# Side-chain changes in a minibinder against molybdopterin synthase

The target was the bacterial molybdopterin synthase catalytic subunit.

Target sequence: MTDLNALVAKIKKETDPDKVGMIVCHNGVVRGTTRAGEKAEFLEIDADWNAWREIIAEMRQAPGISAVEAHLFTGRRQVGDDVMLVAVAGDIRENVFPVFETTVNRLKKEAVRKKEGLSPVR

Starting binder sequence: DDYEELILKSTFKDKETGGEITFLVMLFYNKKTKDVRLRLSLWLNSKYVKKLKLEPKSLKEALAIFNKFVKASDDPEELEKLWDEVEKESKKKR

Here is the predicted structure of the unmutated complex.
Amino acid sequence: MTDLNALVAKIKKETDPDKVGMIVCHNGVVRGTTRAGEKAEFLEIDADWNAWREIIAEMRQAPGISAVEAHLFTGRRQVGDDVMLVAVAGDIRENVFPVFETTVNRLKKEAVRKKEGLSPVR
Amino acid sequence: DDYEELILKSTFKDKETGGEITFLVMLFYNKKTKDVRLRLSLWLNSKYVKKLKLEPKSLKEALAIFNKFVKASDDPEELEKLWDEVEKESKKKR
Repeated sequence: MTDLNALVAKIKKETDPDKVGMIVCHNGVVRGTTRAGEKAEFLEIDADWNAWREIIAEMRQAPGISAVEAHLFTGRRQVGDDVMLVAVAGDIRENVFPVFETTVNRLKKEAVRKKEGLSPVR
Repeated sequence: DDYEELILKSTFKDKETGGEITFLVMLFYNKKTKDVRLRLSLWLNSKYVKKLKLEPKSLKEALAIFNKFVKASDDPEELEKLWDEVEKESKKKR
């Protein structure tokens, strides 16, 4: 699975259409500036795969959720490259939106490790 | 591939809010490295109320804890008591 279309197609194929009213997607990309406003050229991406698997397994158990699919692009990623894809499918937005937000936030904080490669200043 | 998981999910109605309370107990085991982890969470609807991460020393210890939660799975008061007991024991170990 290498893009959001692949994740969505897998979800539609593998879930019960009677239980899925929405699919919410996240397409994380490398931004050209850091949170501190510095210019970035690339990210180095690695993962704690135990944390990654545990978070996804846990989110799949949340009420009203039919699927949680995610993909992480590891190694050196250039500005504009994909970093992380997440798709969460479920019945209604009251169930799906909180789980989607929690999934993205937990994966980024607990599983994904990144280092920014900064441009030489000036 | 080398990972095994066990999941216990108990769901109850919260009379105060009308929402859904979920106790989730998950055991993760890597057959190759012998790493074992327990992850507990309590949910109200789709949001965490609390969570507890345990690092049992062996699969046998992890299964013993998991089975205690299985025995309590129909009783939210027993689940809460067991949660508190397990949390206290994990802190004493450190």

All structures and binding outcomes were computed, and none was tested by experiment.

## 1. F28Y

Binder Phe28, on strand 2, packed against target Glu54 and Ala57. F28Y was predicted to impair binding severely relative to the starting design, the initial reference. No reliable pose emerged, possibly because the added hydroxyl was hard to accommodate against the target helix.

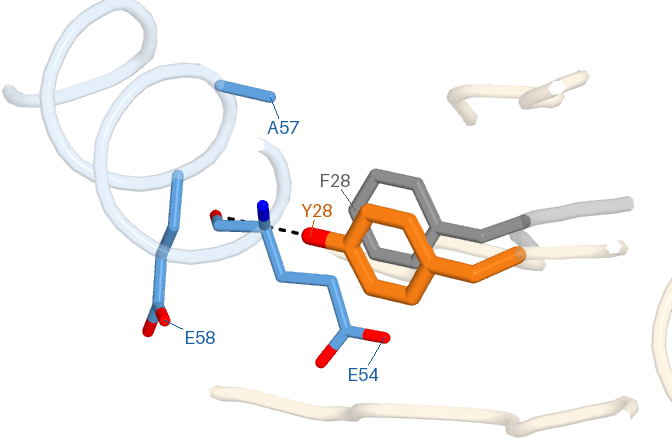
F28Y near target Glu54, Ala57 and Glu58, with the old side chain gray, the new one orange and target residues blue. Here and below, any dashes link polar atoms that lie close in one sampled model; the discussion ignores those that don't recur across predictions.

## 2. L24G

Binder Leu24, on strand 2, lay against target Glu58 and Gln61. With glycine there, the binder was predicted to bind far less readily. The complex could not be modelled with confidence; glycine probably left a gap and loosened the strand.

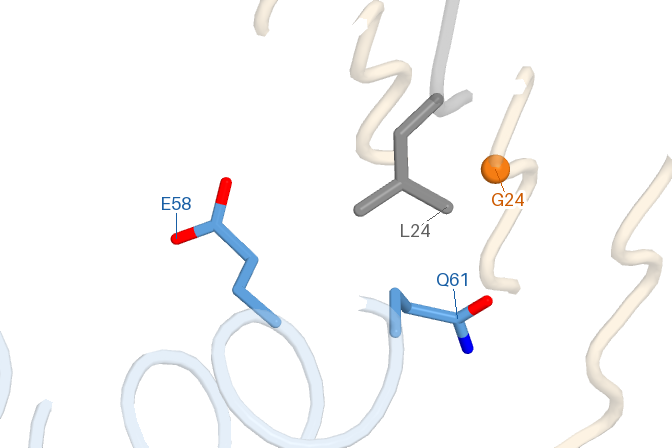
L24G beside target Glu58 and Gln61.

## 3. F28Y and K51H

F28Y was paired with replacement of binder Lys51, on strand 4, which formed a salt bridge with target Glu110 near the like-charged Arg106. This variant was expected to bind much more weakly than the reference. Tyr28 reached target Glu54 but not Ala57, and His51 made no lasting contact. F28Y alone could have accounted for the decline.

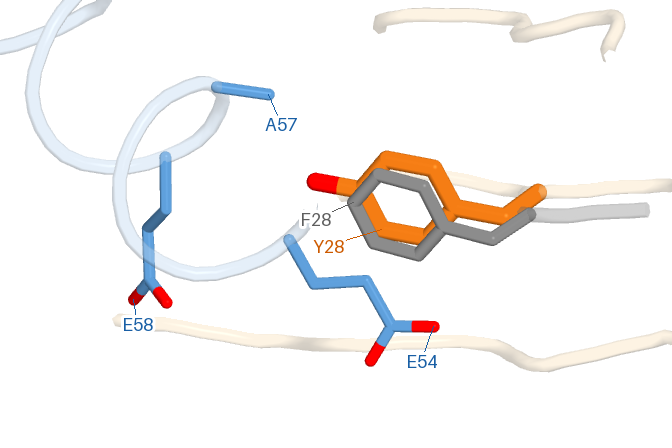
F28Y with target Glu54, Ala57 and Glu58.

## 4. K53F

Binder Lys53, on strand 4, also paired with target Glu110 and lay near Arg106. K53F appeared to leave predicted binding about the same, and was not retained. Phe53 only grazed target Glu54. The lost salt bridge may have been dispensable, or offset by relief of repulsion from Arg106.

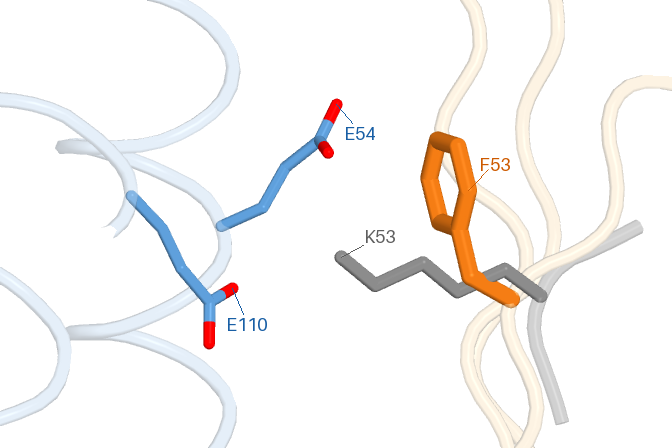
K53F with target Glu54 and Glu110.

## 5. Y3F, F28Y and R39E

Binder Tyr3, on strand 1, hydrogen-bonded to target Asn50 and Arg53, while Phe28 and Arg39, on strand 3, met target Glu54, the arginine through a salt bridge. With all three changed, the binder was predicted to bind far less readily. No dependable pose was found. Glu39 may have repelled Glu54, but the presence of F28Y obscured its role.

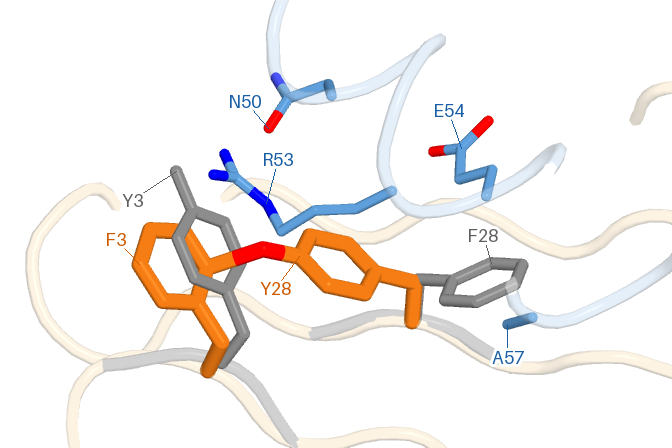
Y3F and F28Y, laid onto the reference pose, with target Asn50, Arg53, Glu54 and Ala57.

## 6. L24N

Asparagine replaced binder Leu24, the contact for target Glu58 and Gln61. The expected binding was much weaker than that of the reference. Asn24 touched only Gln61, and binder Ser41 lost its hydrogen bond to Glu58. As with glycine, the position seemed to miss leucine's nonpolar bulk.

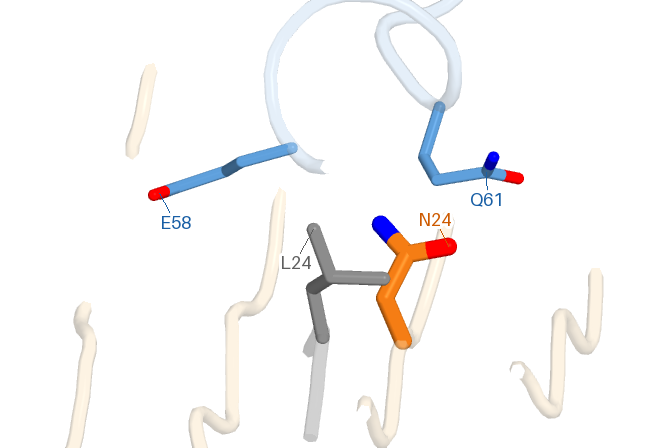
L24N beside target Glu58 and Gln61.

## 7. K9E

Binder Lys9, on strand 1, hydrogen-bonded to the backbone of target Gln61. K9E was predicted to impair binding greatly. The model settled on no trustworthy pose. Glutamate could not donate that bond, and its charge was probably unwelcome beside a glutamate-rich helix.

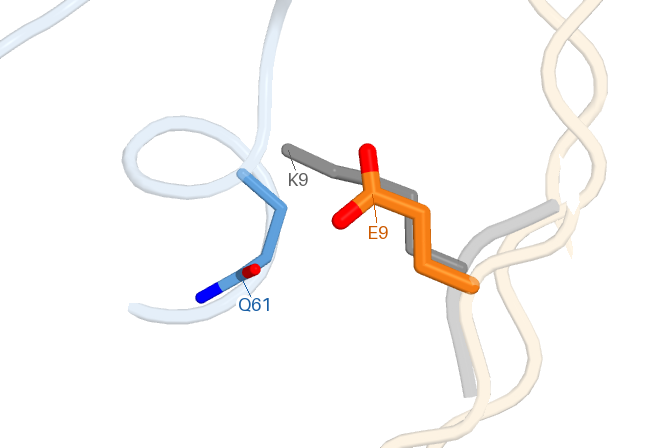
K9E beside target Gln61.

## 8. S46G and K53R

Binder Ser46, in a loop, hydrogen-bonded to target Asn95 and touched Pro98; Lys53 paired with target Glu110. After both changes, the binder was predicted to bind less readily. Arg53 preserved the salt bridge, whereas Gly46 merely brushed target Pro63. The lost loop contacts were the likelier cause, though neither change was tested alone.

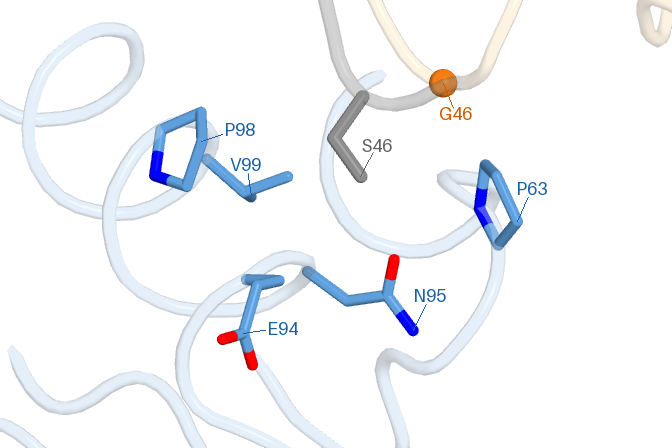
S46G with target Pro63, Glu94, Asn95, Pro98 and Val99.

## 9. E20Q

Binder Glu20, on strand 2, rested against target Pro63. The E20Q variant was expected to bind more tightly, and became the reference. Gln20 kept the same contact, so packing did not explain the gain. Removing a negative charge facing an acidic surface may have helped.

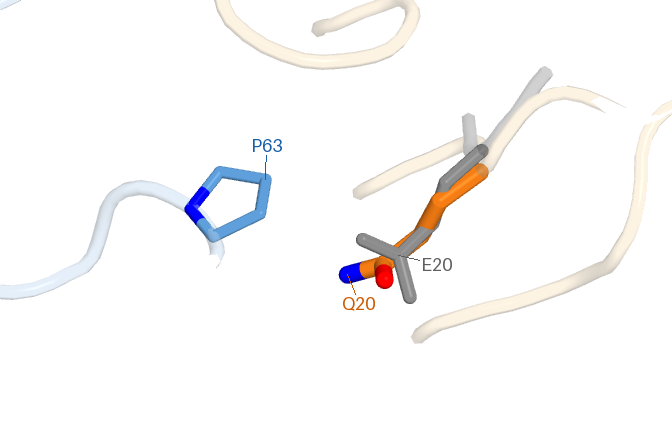
E20Q beside target Pro63.

## 10. I7L and F28L

Binder Ile7, on strand 1, packed against target Gln61, and Phe28 against Glu54 and Ala57. Together, I7L and F28L were predicted to impair binding. Leu7 still met Gln61, but Leu28 no longer reached Ala57. This suggested that the ring's reach mattered, although I7L may have contributed.

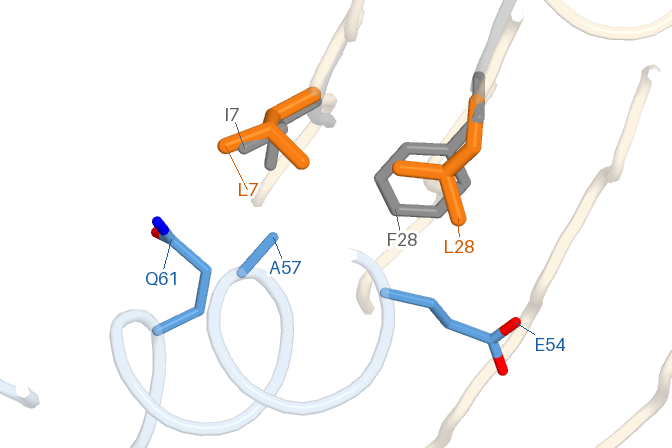
F28L and I7L with target Glu54, Ala57 and Gln61.

## 11. I7L and S46K

I7L, at the contact with target Gln61, was combined with replacement of binder Ser46, which met target Asn95 and Pro98. The resulting binder was predicted to bind far less readily. Leu7 stayed on Gln61, while Lys46 hydrogen-bonded to Asn95 and touched target Pro63 instead of Pro98. A long, charged residue may have suited the loop poorly, but its effect was not isolated.

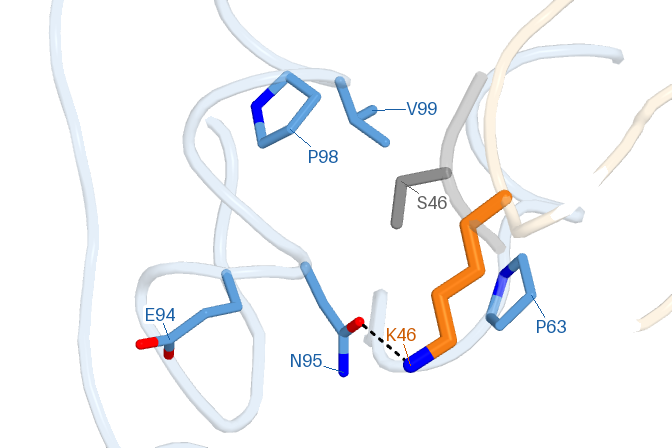
S46K with target Pro63, Glu94, Asn95, Pro98 and Val99.

## 12. Y3F and K9E

In this reference, binder Tyr3 lay against target Arg53, and Lys9 bonded to the Gln61 backbone. The double variant was expected to bind much more weakly. Phe3 maintained the packing, while Glu9 scarcely reached Gln61. Given its earlier result alone, K9E was the probable cause.

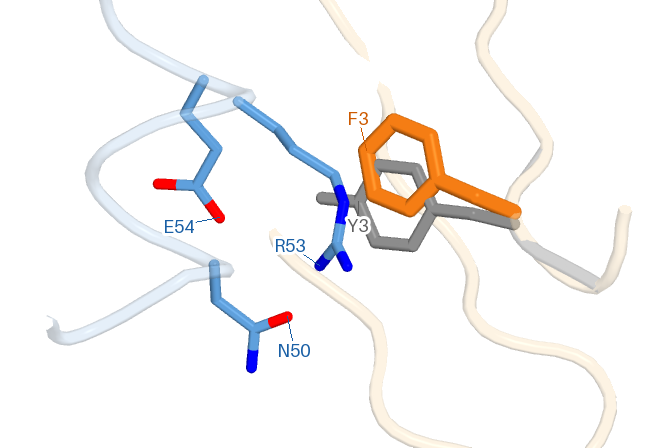
Y3F with target Asn50, Arg53 and Glu54.

## 13. G19N

Binder Gly19, on strand 2, had no persistent target contact. G19N appeared to impair predicted binding. Asn19 made no steady contact either, leaving the decline unexplained by the interface.

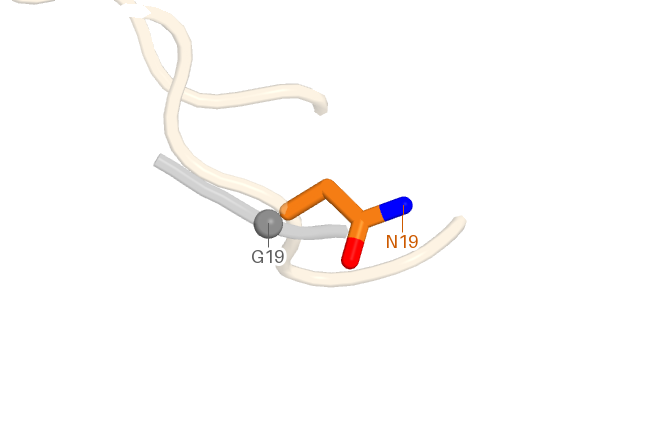
G19N, with no target residue close enough to be drawn.

## 14. Y48W

Binder Tyr48, on strand 4, hydrogen-bonded to target Glu58 and Arg106 and packed against Glu58 and Met59. Carrying tryptophan there, the binder was predicted to bind less readily. Trp48 lay against target Thr102 and Arg106 without those bonds, and binder Ser41 lost its bond to Glu58. The larger ring may have fitted poorly between the target helices.

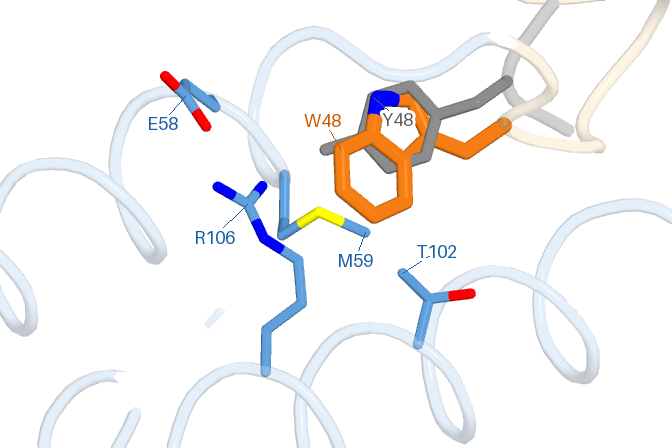
Y48W with target Glu58, Met59, Thr102 and Arg106.

## 15. W43F and Y48L

Binder Trp43, on strand 3, covered target Met59 and Ala62, while Tyr48 bridged Glu58 and Arg106. This variant was expected to bind more tightly, and both changes entered the reference. Phe43 packed against target Ala62 and Pro63, and Leu48 against Thr102 and Arg106. Binder Lys9 and Ser46 gained hydrogen bonds to target Gln61 and the Pro63 backbone, respectively. The tyrosine's bonds were thus dispensable here; smaller side chains may have let the sheet settle better, though neither change could be credited alone.

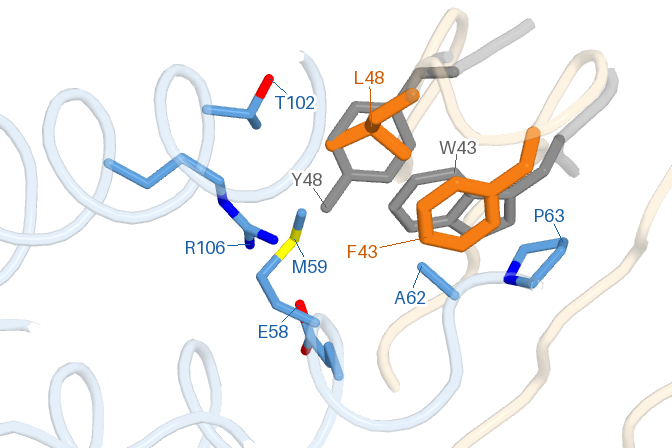
Y48L and W43F with target Glu58, Met59, Ala62, Pro63, Thr102 and Arg106.

## 16. K9L, F28Y and S46A

Binder Lys9 bonded to target Gln61, Phe28 covered Glu54 and Ala57, and Ser46 bonded to Pro63 and Asn95. Changing all three was predicted to impair binding severely. No credible pose was obtained. Leu9 could not supply lysine's hydrogen bonds, but F28Y might have sufficed to cause the loss.

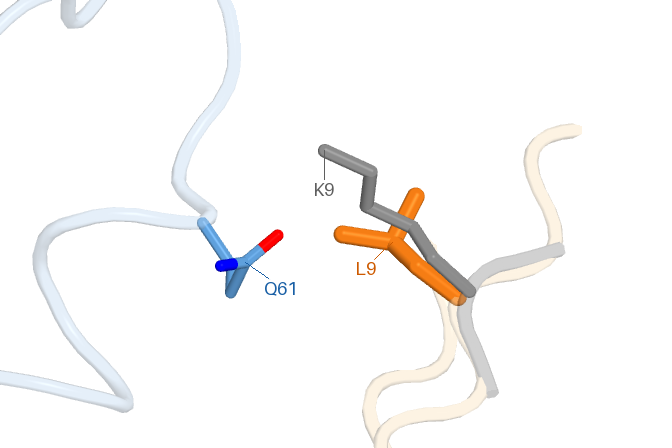
K9L, laid onto the reference pose, beside target Gln61.

## 17. K9R and L24V

Binder Lys9 bonded to both the backbone and side chain of target Gln61, and Leu24 met Glu58 and Gln61. With both replaced, the binder was predicted to bind less readily. Arg9 kept only the backbone bond, and the shorter Val24 lost Glu58, as Asn24 had. Either loss could have been responsible.

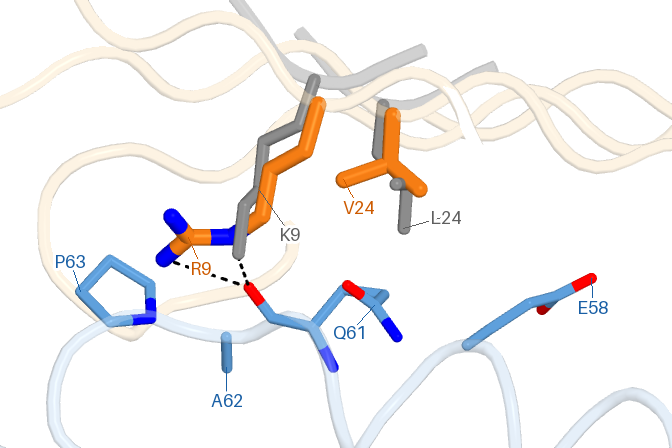
K9R and L24V with target Glu58, Gln61, Ala62 and Pro63.

## 18. M26L

Binder Met26, on strand 2, packed against target Ala57 and Glu58. The M26L variant was expected to bind far more weakly. Leu26 touched the same residues, but binder Lys9 lost its bond to the target Gln61 side chain, and Ser46 changed bonding partners. Branched leucine may have displaced the sheet where flexible methionine had fitted.

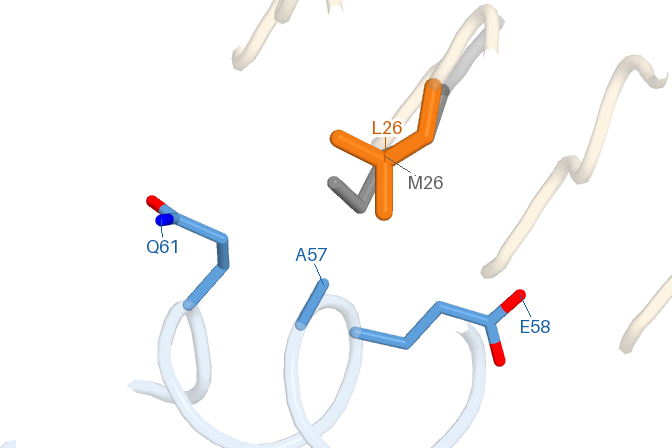
M26L with target Ala57, Glu58 and Gln61.

## 19. D2T, R37V and S46A

Binder Asp2, in a loop, made no steady target contact. Arg37, on strand 3, touched target Asn50 and paired with Glu54, while Ser46 bonded to Pro63 and Asn95. The three changes were predicted to improve binding and were retained. Thr2 remained off the interface, Val37 packed against Glu54, and Ala46 against Asn95. Binder Arg39 gained a salt bridge to target Glu58, perhaps compensating for lost polar contacts, but no change was isolated.

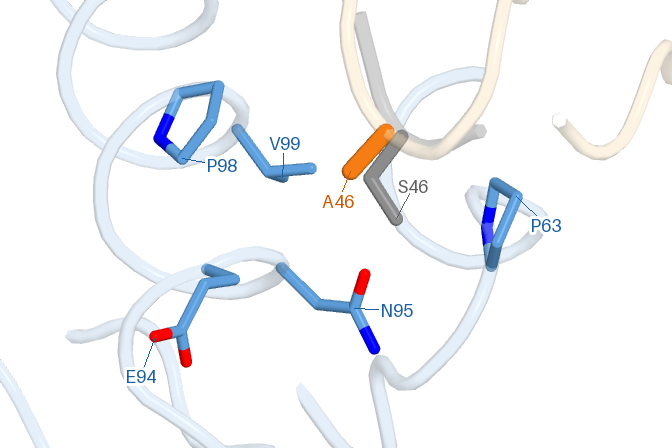
S46A with target Pro63, Glu94, Asn95, Pro98 and Val99.

## Final design and target preferences

The best design carried D2T, E20Q, R37V, W43F, S46A and Y48L. It had a confidently modelled interface and was predicted to bind far better than the starting design.

Final binder sequence: DTYEELILKSTFKDKETGGQITFLVMLFYNKKTKDVVLRLSLFLNAKLVKKLKLEPKSLKEALAIFNKFVKASDDPEELEKLWDEVEKESKKKR

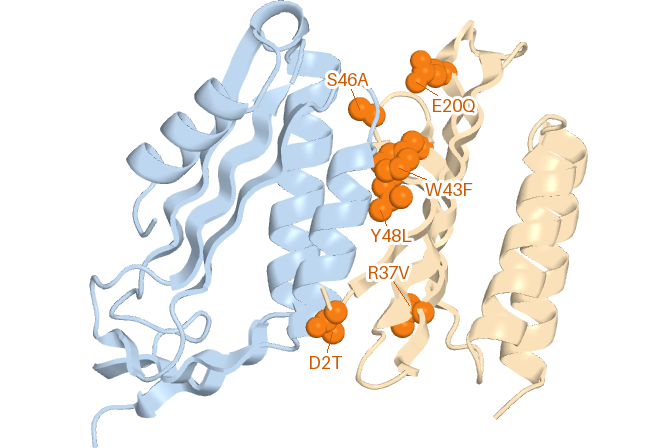
The final complex, with the target pale blue, the binder pale orange and changed side chains as orange spheres.

The predictions favored a closely fitted nonpolar row of binder Leu24, Met26 and Phe28 against the target helix from Glu54 to Gln61. They disfavored smaller or polar residues at position 24, leucine at 26 and tyrosine at 28.

Around that row, the preferred binder had Lys9 donating hydrogen bonds to target Gln61, with Ile7 alongside and Tyr3 on target Arg53. Binder Arg39, Ser41 and Lys51 supplied polar partners for target Glu54, Glu58 and Glu110. Glutamate was disfavored at binder position 9, neutral glutamine was preferred to it at 20, and glycine was best kept at 19.

Moderate nonpolar side chains were favored, though only in combination: binder Phe43 against target Ala62 and Pro63 with Leu48 against Thr102 and Arg106, and Val37 against Glu54 with Ala46 against Asn95. Tryptophan at binder position 48, and variants with glycine or lysine at 46, were predicted to bind more weakly.